# A helical minibinder for a gene transfer agent family protein

The target, a gene transfer agent family protein from Hyphomicrobiales: MARGETTFDWADGEYTFALPLGQVEELQEKVGCGPYSLLRRLQDGTWQQSDIRETLRLGLIGGGQVKPVEAMRLVRAYVDERPLLENVPAATAVILAALVTPENEPQPGGGEAEEATTESPSPTSEASPPPSV

The starting binder: QKKEKKKKKLERKIRFLRLILRFAIDQLSFFIRRVRSSDDDDDDDETVRRIISAWRNFIYRLKAQISRVERERRQ

This is the structural model for those sequences.
Amino acid sequence: MARGETTFDWADGEYTFALPLGQVEELQEKVGCGPYSLLRRLQDGTWQQSDIRETLRLGLIGGGQVKPVEAMRLVRAYVDERPLLENVPAATAVILAALVTPENEPQPGGGEAEEATTESPSPTSEASPPPSV
Amino acid sequence: QKKEKKKKKLERKIRFLRLILRFAIDQLSFFIRRVRSSDDDDDDDETVRRIISAWRNFIYRLKAQISRVERERRQ
């Protein structure tokens, strides 16, 4: 199970993004800052082109469904050839997924406290409904 | 067990997508307030309006995705 994995509609389809340790390390090298600083850049408009491009490229690779060559082609077509502002939300979502759900399950917790006892409740719902079966 | 396992996986996916959605709505609200508090329409207004549009488009697609996953979970 990939930590911080998220799947959403992007570009021409549905893609899975994740920043496992190897991808986070390469991302930090490429953008010159850690993930929290990168999130702040994306939010306040001080980002560089590489902040957007590399977050999405490495997220695709880290998501495990897209090979590195294909990730490069996708970012050329849908990031490099398009206005960068279009991809700020997607890049932000990838970083957020890496930062706010560090547990091995997709339970958001801003740490690991939510994972400690139950995996079924959403952040608002202790009523993860019983499986209908 | 296969049906129950699939439903749990979809429930986790929906919870995460809703977290992303909540964050995205907060970001959209932040930028909308920035435009409303700025009377200068000649500085960064066009840039902020473009980022607002990008967040709206992302939120629209995310809501559609959540709906699709919710329908799949009910199967």

The site is a largely nonpolar helical surface on the target, including Leu85, Pro89, Ala93 and Leu96, flanked by Gln43 and by a strand running from Thr6 to Asp9. The binder lays two helices against it. All structures and binding effects here are a model's computed estimates, and none has been measured. Each variant is made from, and compared with, the working design, meaning the best so far.

## Along the binder's first helix

How is binding affected by p.Arg18Asn?

Prediction: It isn't, really. Neither arginine nor asparagine at this first-helix position keeps hold of the target, so the charge seems dispensable. Binder Ile51 loses touch with target Val88 at no evident cost. The starting binder remains the working design.

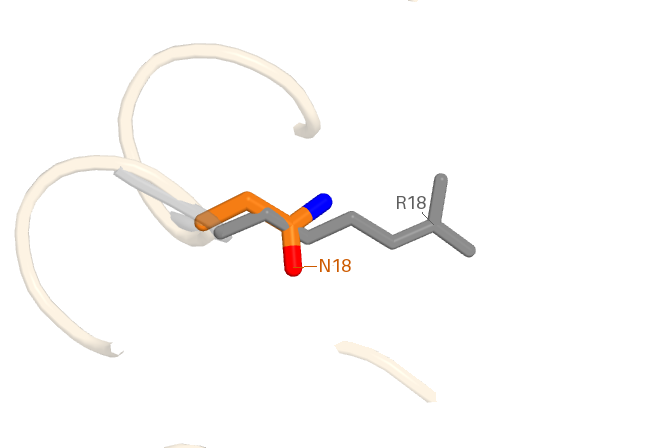
Binder mutation p.Arg18Asn, with the old side chain gray and the new one orange; target residues, blue in these close-ups, are too distant to appear. Each close-up shows one of several predicted models, with close polar atoms joined by dashes; the description keeps to bonds found in a majority of the models.

Does p.Gln27Leu make the binder stick better to the target?

Prediction: No, it makes binding worse, and is dropped. Binder Gln27 rests against target Gln43, whereas the leucine variant has no reliable placement. A polar amide may suit this spot better than a hydrocarbon.

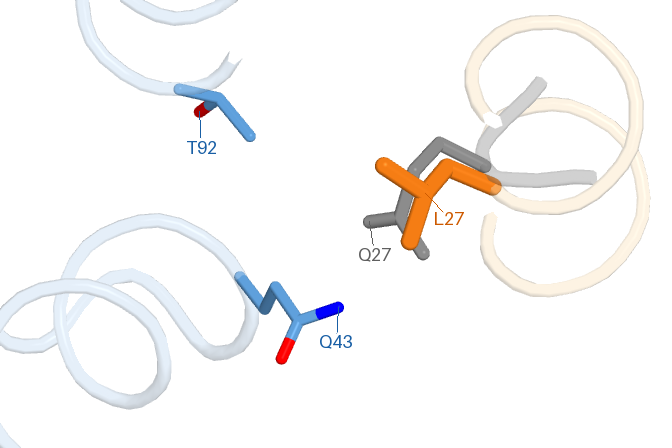
Binder p.Gln27Leu beside target Gln43 and Thr92.

Does p.Lys8Arg leave binding unchanged?

Prediction: Yes, essentially unchanged, so it is not kept. One positive side chain replaces another, and neither holds the target. Elsewhere, binder Phe16 picks up target Pro102 while binder Ala54 lets go of target Glu86.

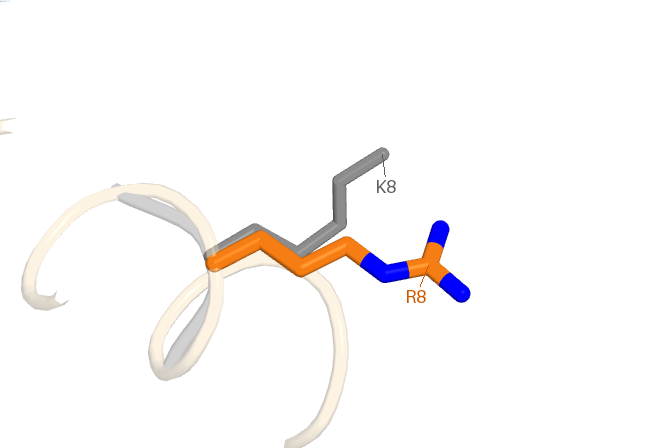
Binder p.Lys8Arg, with no target residue nearby.

## The strand edge and the first helix

What do p.Lys13Asn and p.Gln65Lys together mean for target engagement?

Prediction: Probably no change, and neither is retained. Binder Lys13 only grazes target Thr7, and asparagine has no lasting contact. On the second helix, Gln65 hydrogen-bonds to the backbone of target Thr7 and leans on Phe8. In a shifted pose, Lys65 instead lies against target Thr7 and forms a salt bridge with Glu14, perhaps an even trade.

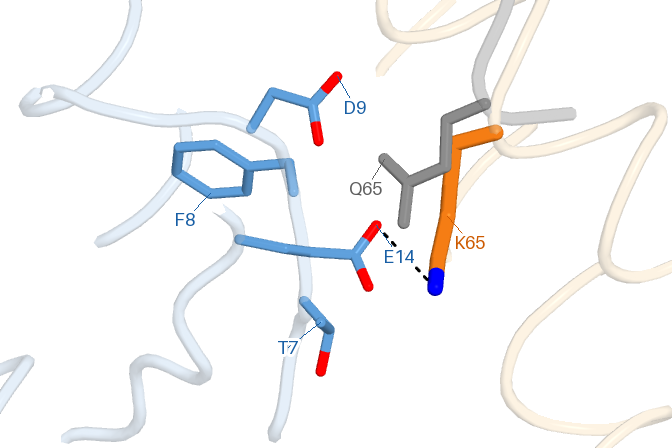
Binder p.Gln65Lys with target Thr7, Phe8, Asp9 and Glu14.

What does p.Phe16Tyr, paired with p.Thr47Ala, do to affinity?

Prediction: Lowers it, so both are discarded. Binder Phe16 sits against target Thr6, Ala97 and Thr101, while Thr47, on the second helix, just brushes target Leu85. The variant cannot be placed with confidence. Tyrosine's hydroxyl may be awkward to accommodate, but the two mutations cannot be judged separately.

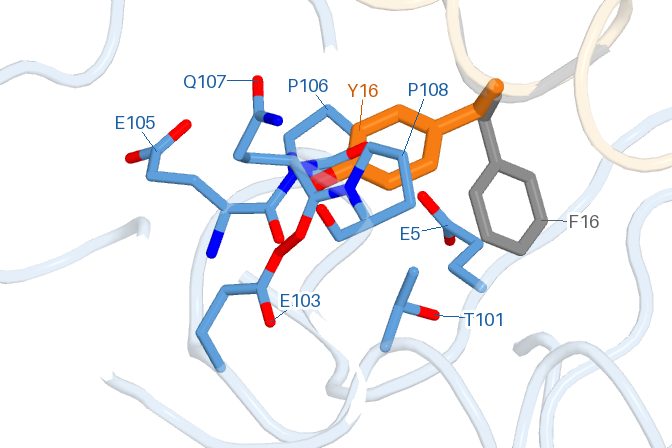
Binder p.Phe16Tyr near target Glu5, Thr101, Glu103 and Glu105.

How would you characterise the effect of p.Arg61Lys?

Prediction: Neutral, with binding unaltered. Both side chains lie against target Asp9, keeping a positive charge on the second helix beside that acid. The working design keeps arginine.

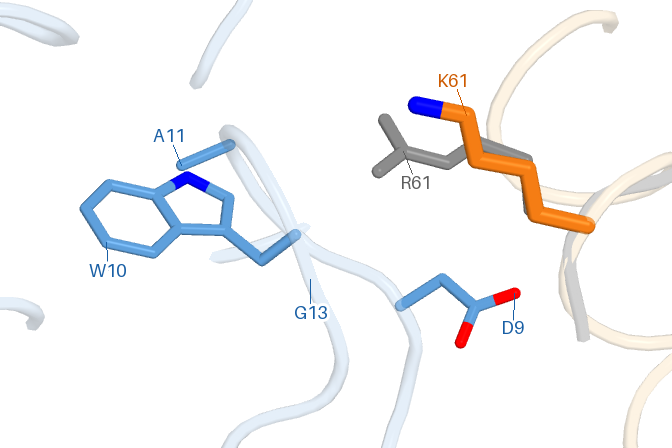
Binder p.Arg61Lys with target Asp9, Trp10 and Ala11.

How is binding affected by p.Glu4Arg?

Prediction: Hardly at all, and it is set aside. The charge reverses near the binder's N-terminus, where neither residue has a stable partner on the target. Binder Phe16 gains a contact with target Pro102, without apparent benefit.

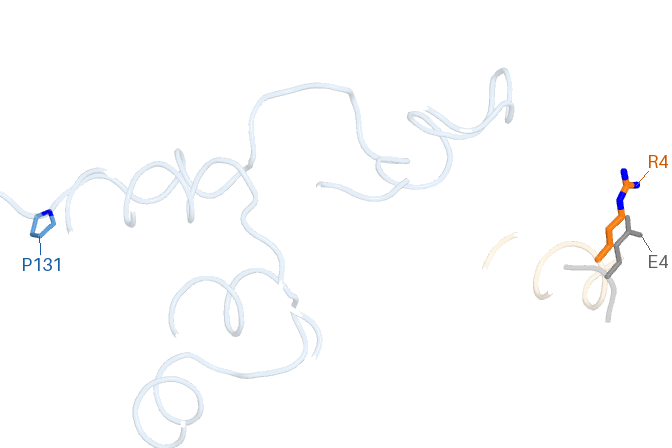
Binder p.Glu4Arg near target Pro131.

## Across the middle of the site

Do p.Phe31Leu and p.Trp55His together help the binder stick?

Prediction: Yes, they improve binding, and both enter the working design. Binder Trp55 covers target Pro89 and Thr92. The smaller, more polar histidine keeps Pro89 and hydrogen-bonds to the backbone of target Leu85. Binder position 31 swaps a glancing contact with target Gln43 for one with Leu85.

The binder also resettles: its Phe16 reaches target Leu96, its Phe23 reaches target Leu39, and its Gln27 hydrogen-bonds to target Thr92. Meanwhile, binder Ile51, Ala54 and Phe58 lose target Val88, Pro89 and Ala93, respectively. Less bulk may let the first helix seat better, though neither mutation can take the credit alone.

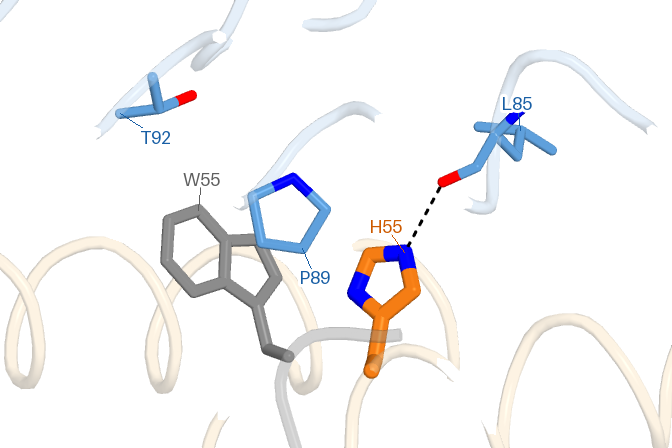
Binder p.Trp55His with target Leu85, Pro89 and Thr92.

Does p.Arg61Lys leave binding unchanged in this new background?

Prediction: No, binding goes up, and lysine is adopted. Binder Arg61 now both touches target Asp9 and forms a salt bridge with it. Lysine keeps only the touch, in a shifted pose, so the contacts do not explain the gain. The same mutation is neutral in the starting binder, which suggests that its value depends on the surrounding design.

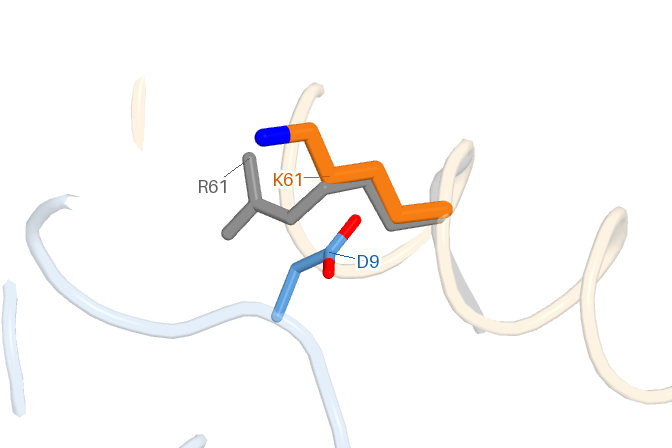
Binder p.Arg61Lys beside target Asp9.

What consequence does p.Gln27Leu now have for target engagement?

Prediction: Probably much weaker engagement, so glutamine stays. Binder Gln27 currently lies against target Val88, a seemingly good partner for leucine, yet the variant again finds no dependable pose. Both results suggest a need for the amide, which can hydrogen-bond to target Thr92 as leucine cannot.

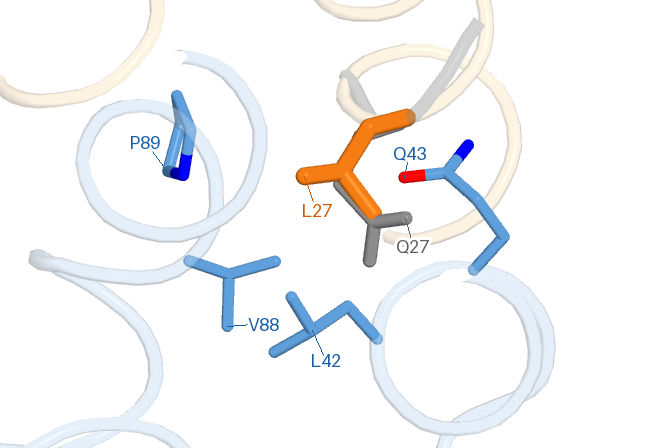
Binder p.Gln27Leu among target Leu42, Gln43, Val88 and Pro89.

## The faces of the first helix

What does p.Arg22His do to affinity?

Prediction: Leaves it about the same, and it is not carried forward. The pose moves, but neither residue at this binder position settles against the target, so the long, charged side chain apparently contributes little.

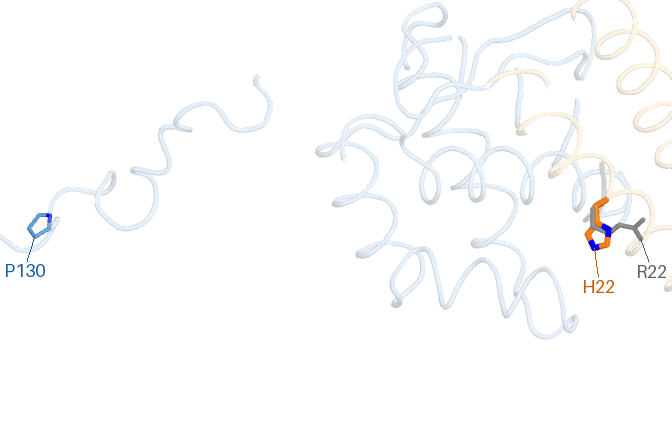
Binder p.Arg22His near target Pro130.

What is the effect of p.Lys9Tyr on binding?

Prediction: Neutral, and lysine remains. Binder Lys9 has no regular partner, while tyrosine meets target Met1 as the pose shifts. A chain end is often mobile, which may make this extra contact worth little.

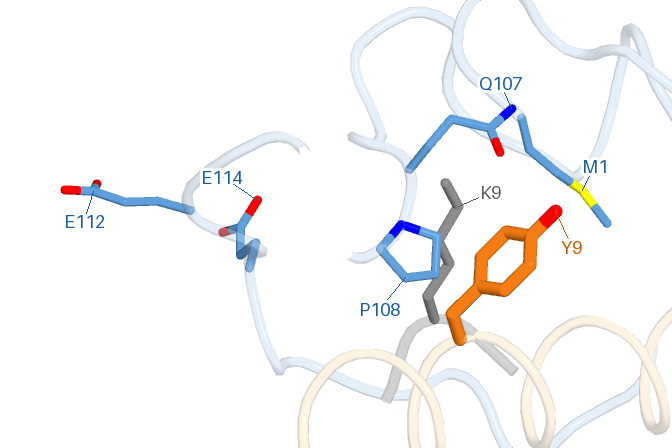
Binder p.Lys9Tyr near target Met1, Gln107 and Pro108.

How is binding affected by p.Arg18Lys with p.Phe23Trp?

Prediction: Very negatively, and the pair is rejected. Binder position 18 stays clear of the target with either residue. Binder Phe23 nestles among target Leu39, Gln43, Thr92 and Leu96, and tryptophan touches the same four in an altered pose. The contacts alone do not account for the loss. Crowding by the larger ring is plausible, especially as position 18 tolerates asparagine, but tryptophan is not tested alone.

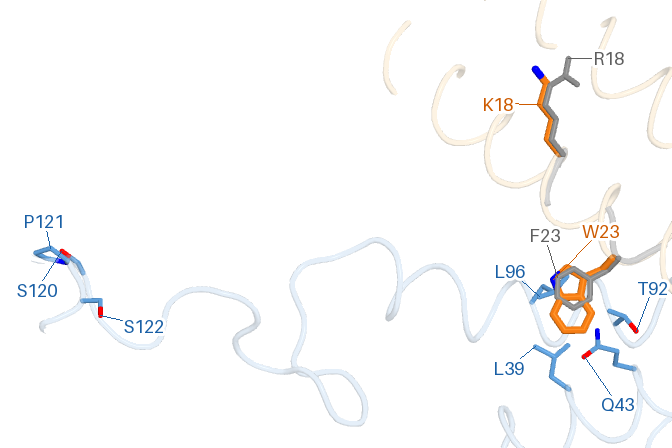
Binder p.Phe23Trp, from the variant with p.Arg18Lys, among target Leu39, Gln43, Thr92 and Leu96.

Does p.Glu11Pro make the binder stick better?

Prediction: No, binding gets worse, and glutamate is kept. Neither residue has a steady hold on the target, but the pose changes. Proline lacks the backbone NH that helical hydrogen bonding requires, so it may distort the binder's first helix.

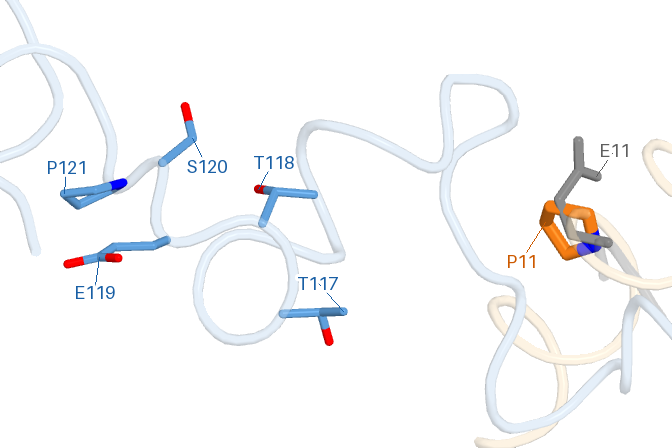
Binder p.Glu11Pro near target Thr117 to Pro121.

Does p.Phe30Gln leave binding unchanged?

Prediction: No, binding goes up, and Gln30 joins the working design. Binder Phe30 has no consistent target contact. With the pose adjusted, glutamine hydrogen-bonds to the backbone of target Gln43. Replacing an idle hydrophobic ring with a polar group that finds a partner plausibly secures this edge of the interface.

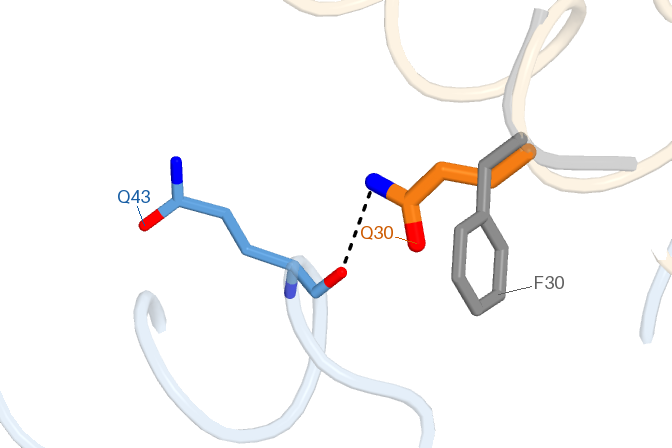
Binder p.Phe30Gln beside target Gln43.

## The second helix and the nonpolar patch

What does p.Phe58Thr mean for target engagement?

Prediction: Probably far weaker engagement, so phenylalanine stays. Binder Phe58 spans target Phe8, Pro89 and Ala90, bridging strand and helix. With threonine, no convincing pose emerges. A short, polar side chain presumably cannot fill that nonpolar space.

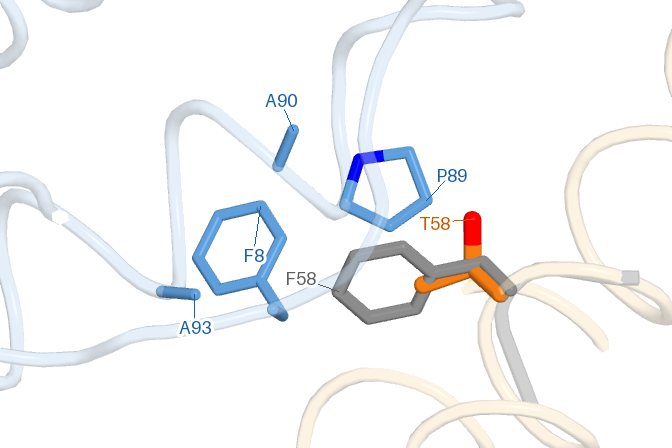
Binder p.Phe58Thr with target Phe8, Pro89, Ala90 and Ala93.

What do p.Phe16Leu and p.Ala54Val do to affinity?

Prediction: They raise it, and both are carried forward. Binder Phe16 contacts target Leu96, Ala97 and Val100, and leucine keeps the first two. On the second helix, valine rests on target Glu86 as alanine does, with more nonpolar surface. The pose shifts, and binder Ile20 gains a contact with target Leu96. The fit may be snugger, but either mutation or both could be responsible.

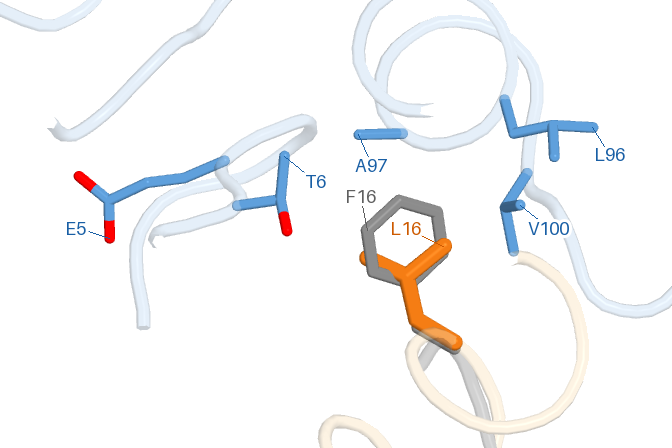
Binder p.Phe16Leu with target Thr6, Leu96, Ala97 and Val100.

How would you characterise the effect of p.Lys6Arg with p.Arg56Lys?

Prediction: Neutral, and neither is adopted. These swaps, one on each binder helix, preserve positive charge. The pose moves, but neither position engages the target steadily before or after.

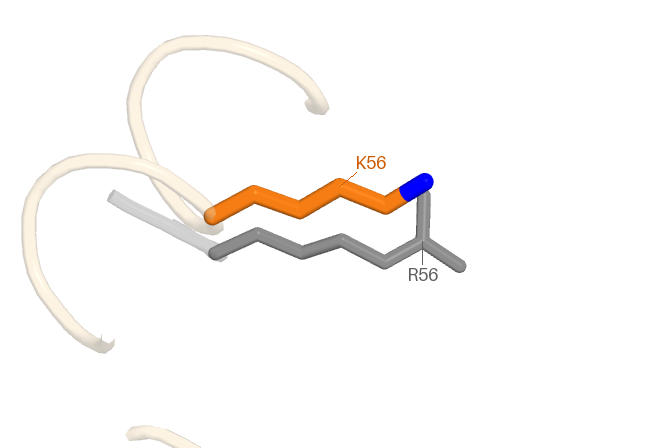
Binder p.Arg56Lys, with no target residue in range.

## What the target wants from a binder

The best design overall carries p.Phe16Leu, p.Phe30Gln, p.Phe31Leu, p.Trp55His, p.Ala54Val and p.Arg61Lys. It is predicted to bind far better than the starting binder, with a confidently modelled interface.

Its sequence: QKKEKKKKKLERKIRLLRLILRFAIDQLSQLIRRVRSSDDDDDDDETVRRIISVHRNFIYKLKAQISRVERERRQ

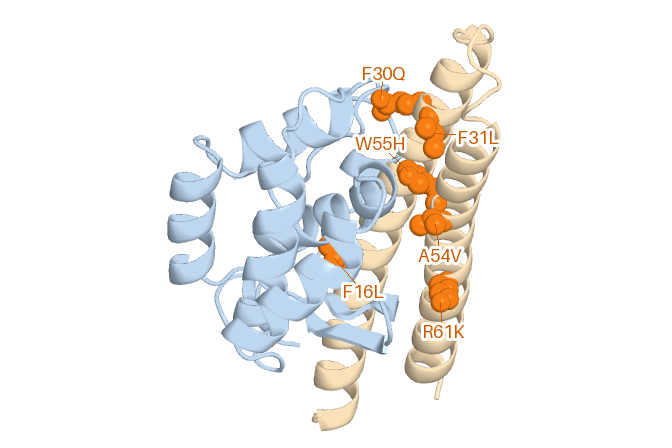
The final complex, with the target pale blue, the binder pale orange and side chains that differ from the start as orange spheres.

The predictions favor a hydrophobic center with closely fitted side chains. Binder Leu16, Leu19, Ile20 and Phe23 gather around target Leu96, with Phe23 also reaching target Leu39, Gln43 and Thr92. On the second helix, Phe58 covers target Phe8, Pro89 and Ala90, while binder Ile51 and Val54 rest on the target's Pro83 to Glu86 stretch.

Around that center, they favor polar side chains with partners. Binder Gln27 hydrogen-bonds to target Thr92, and binder Gln30, His55 and Gln65 bond to the target backbone at Gln43, Leu85 and Thr7, respectively. Binder Lys61 forms a salt bridge with target Asp9 in the final model.

They disfavor leucine at binder position 27, threonine at 58 and proline at 11 in the first helix. Tryptophan at 23 and tyrosine at 16 are also suspect, although each appears only alongside another mutation. Swapping charged or polar residues at binder positions away from the interface is expected to achieve little.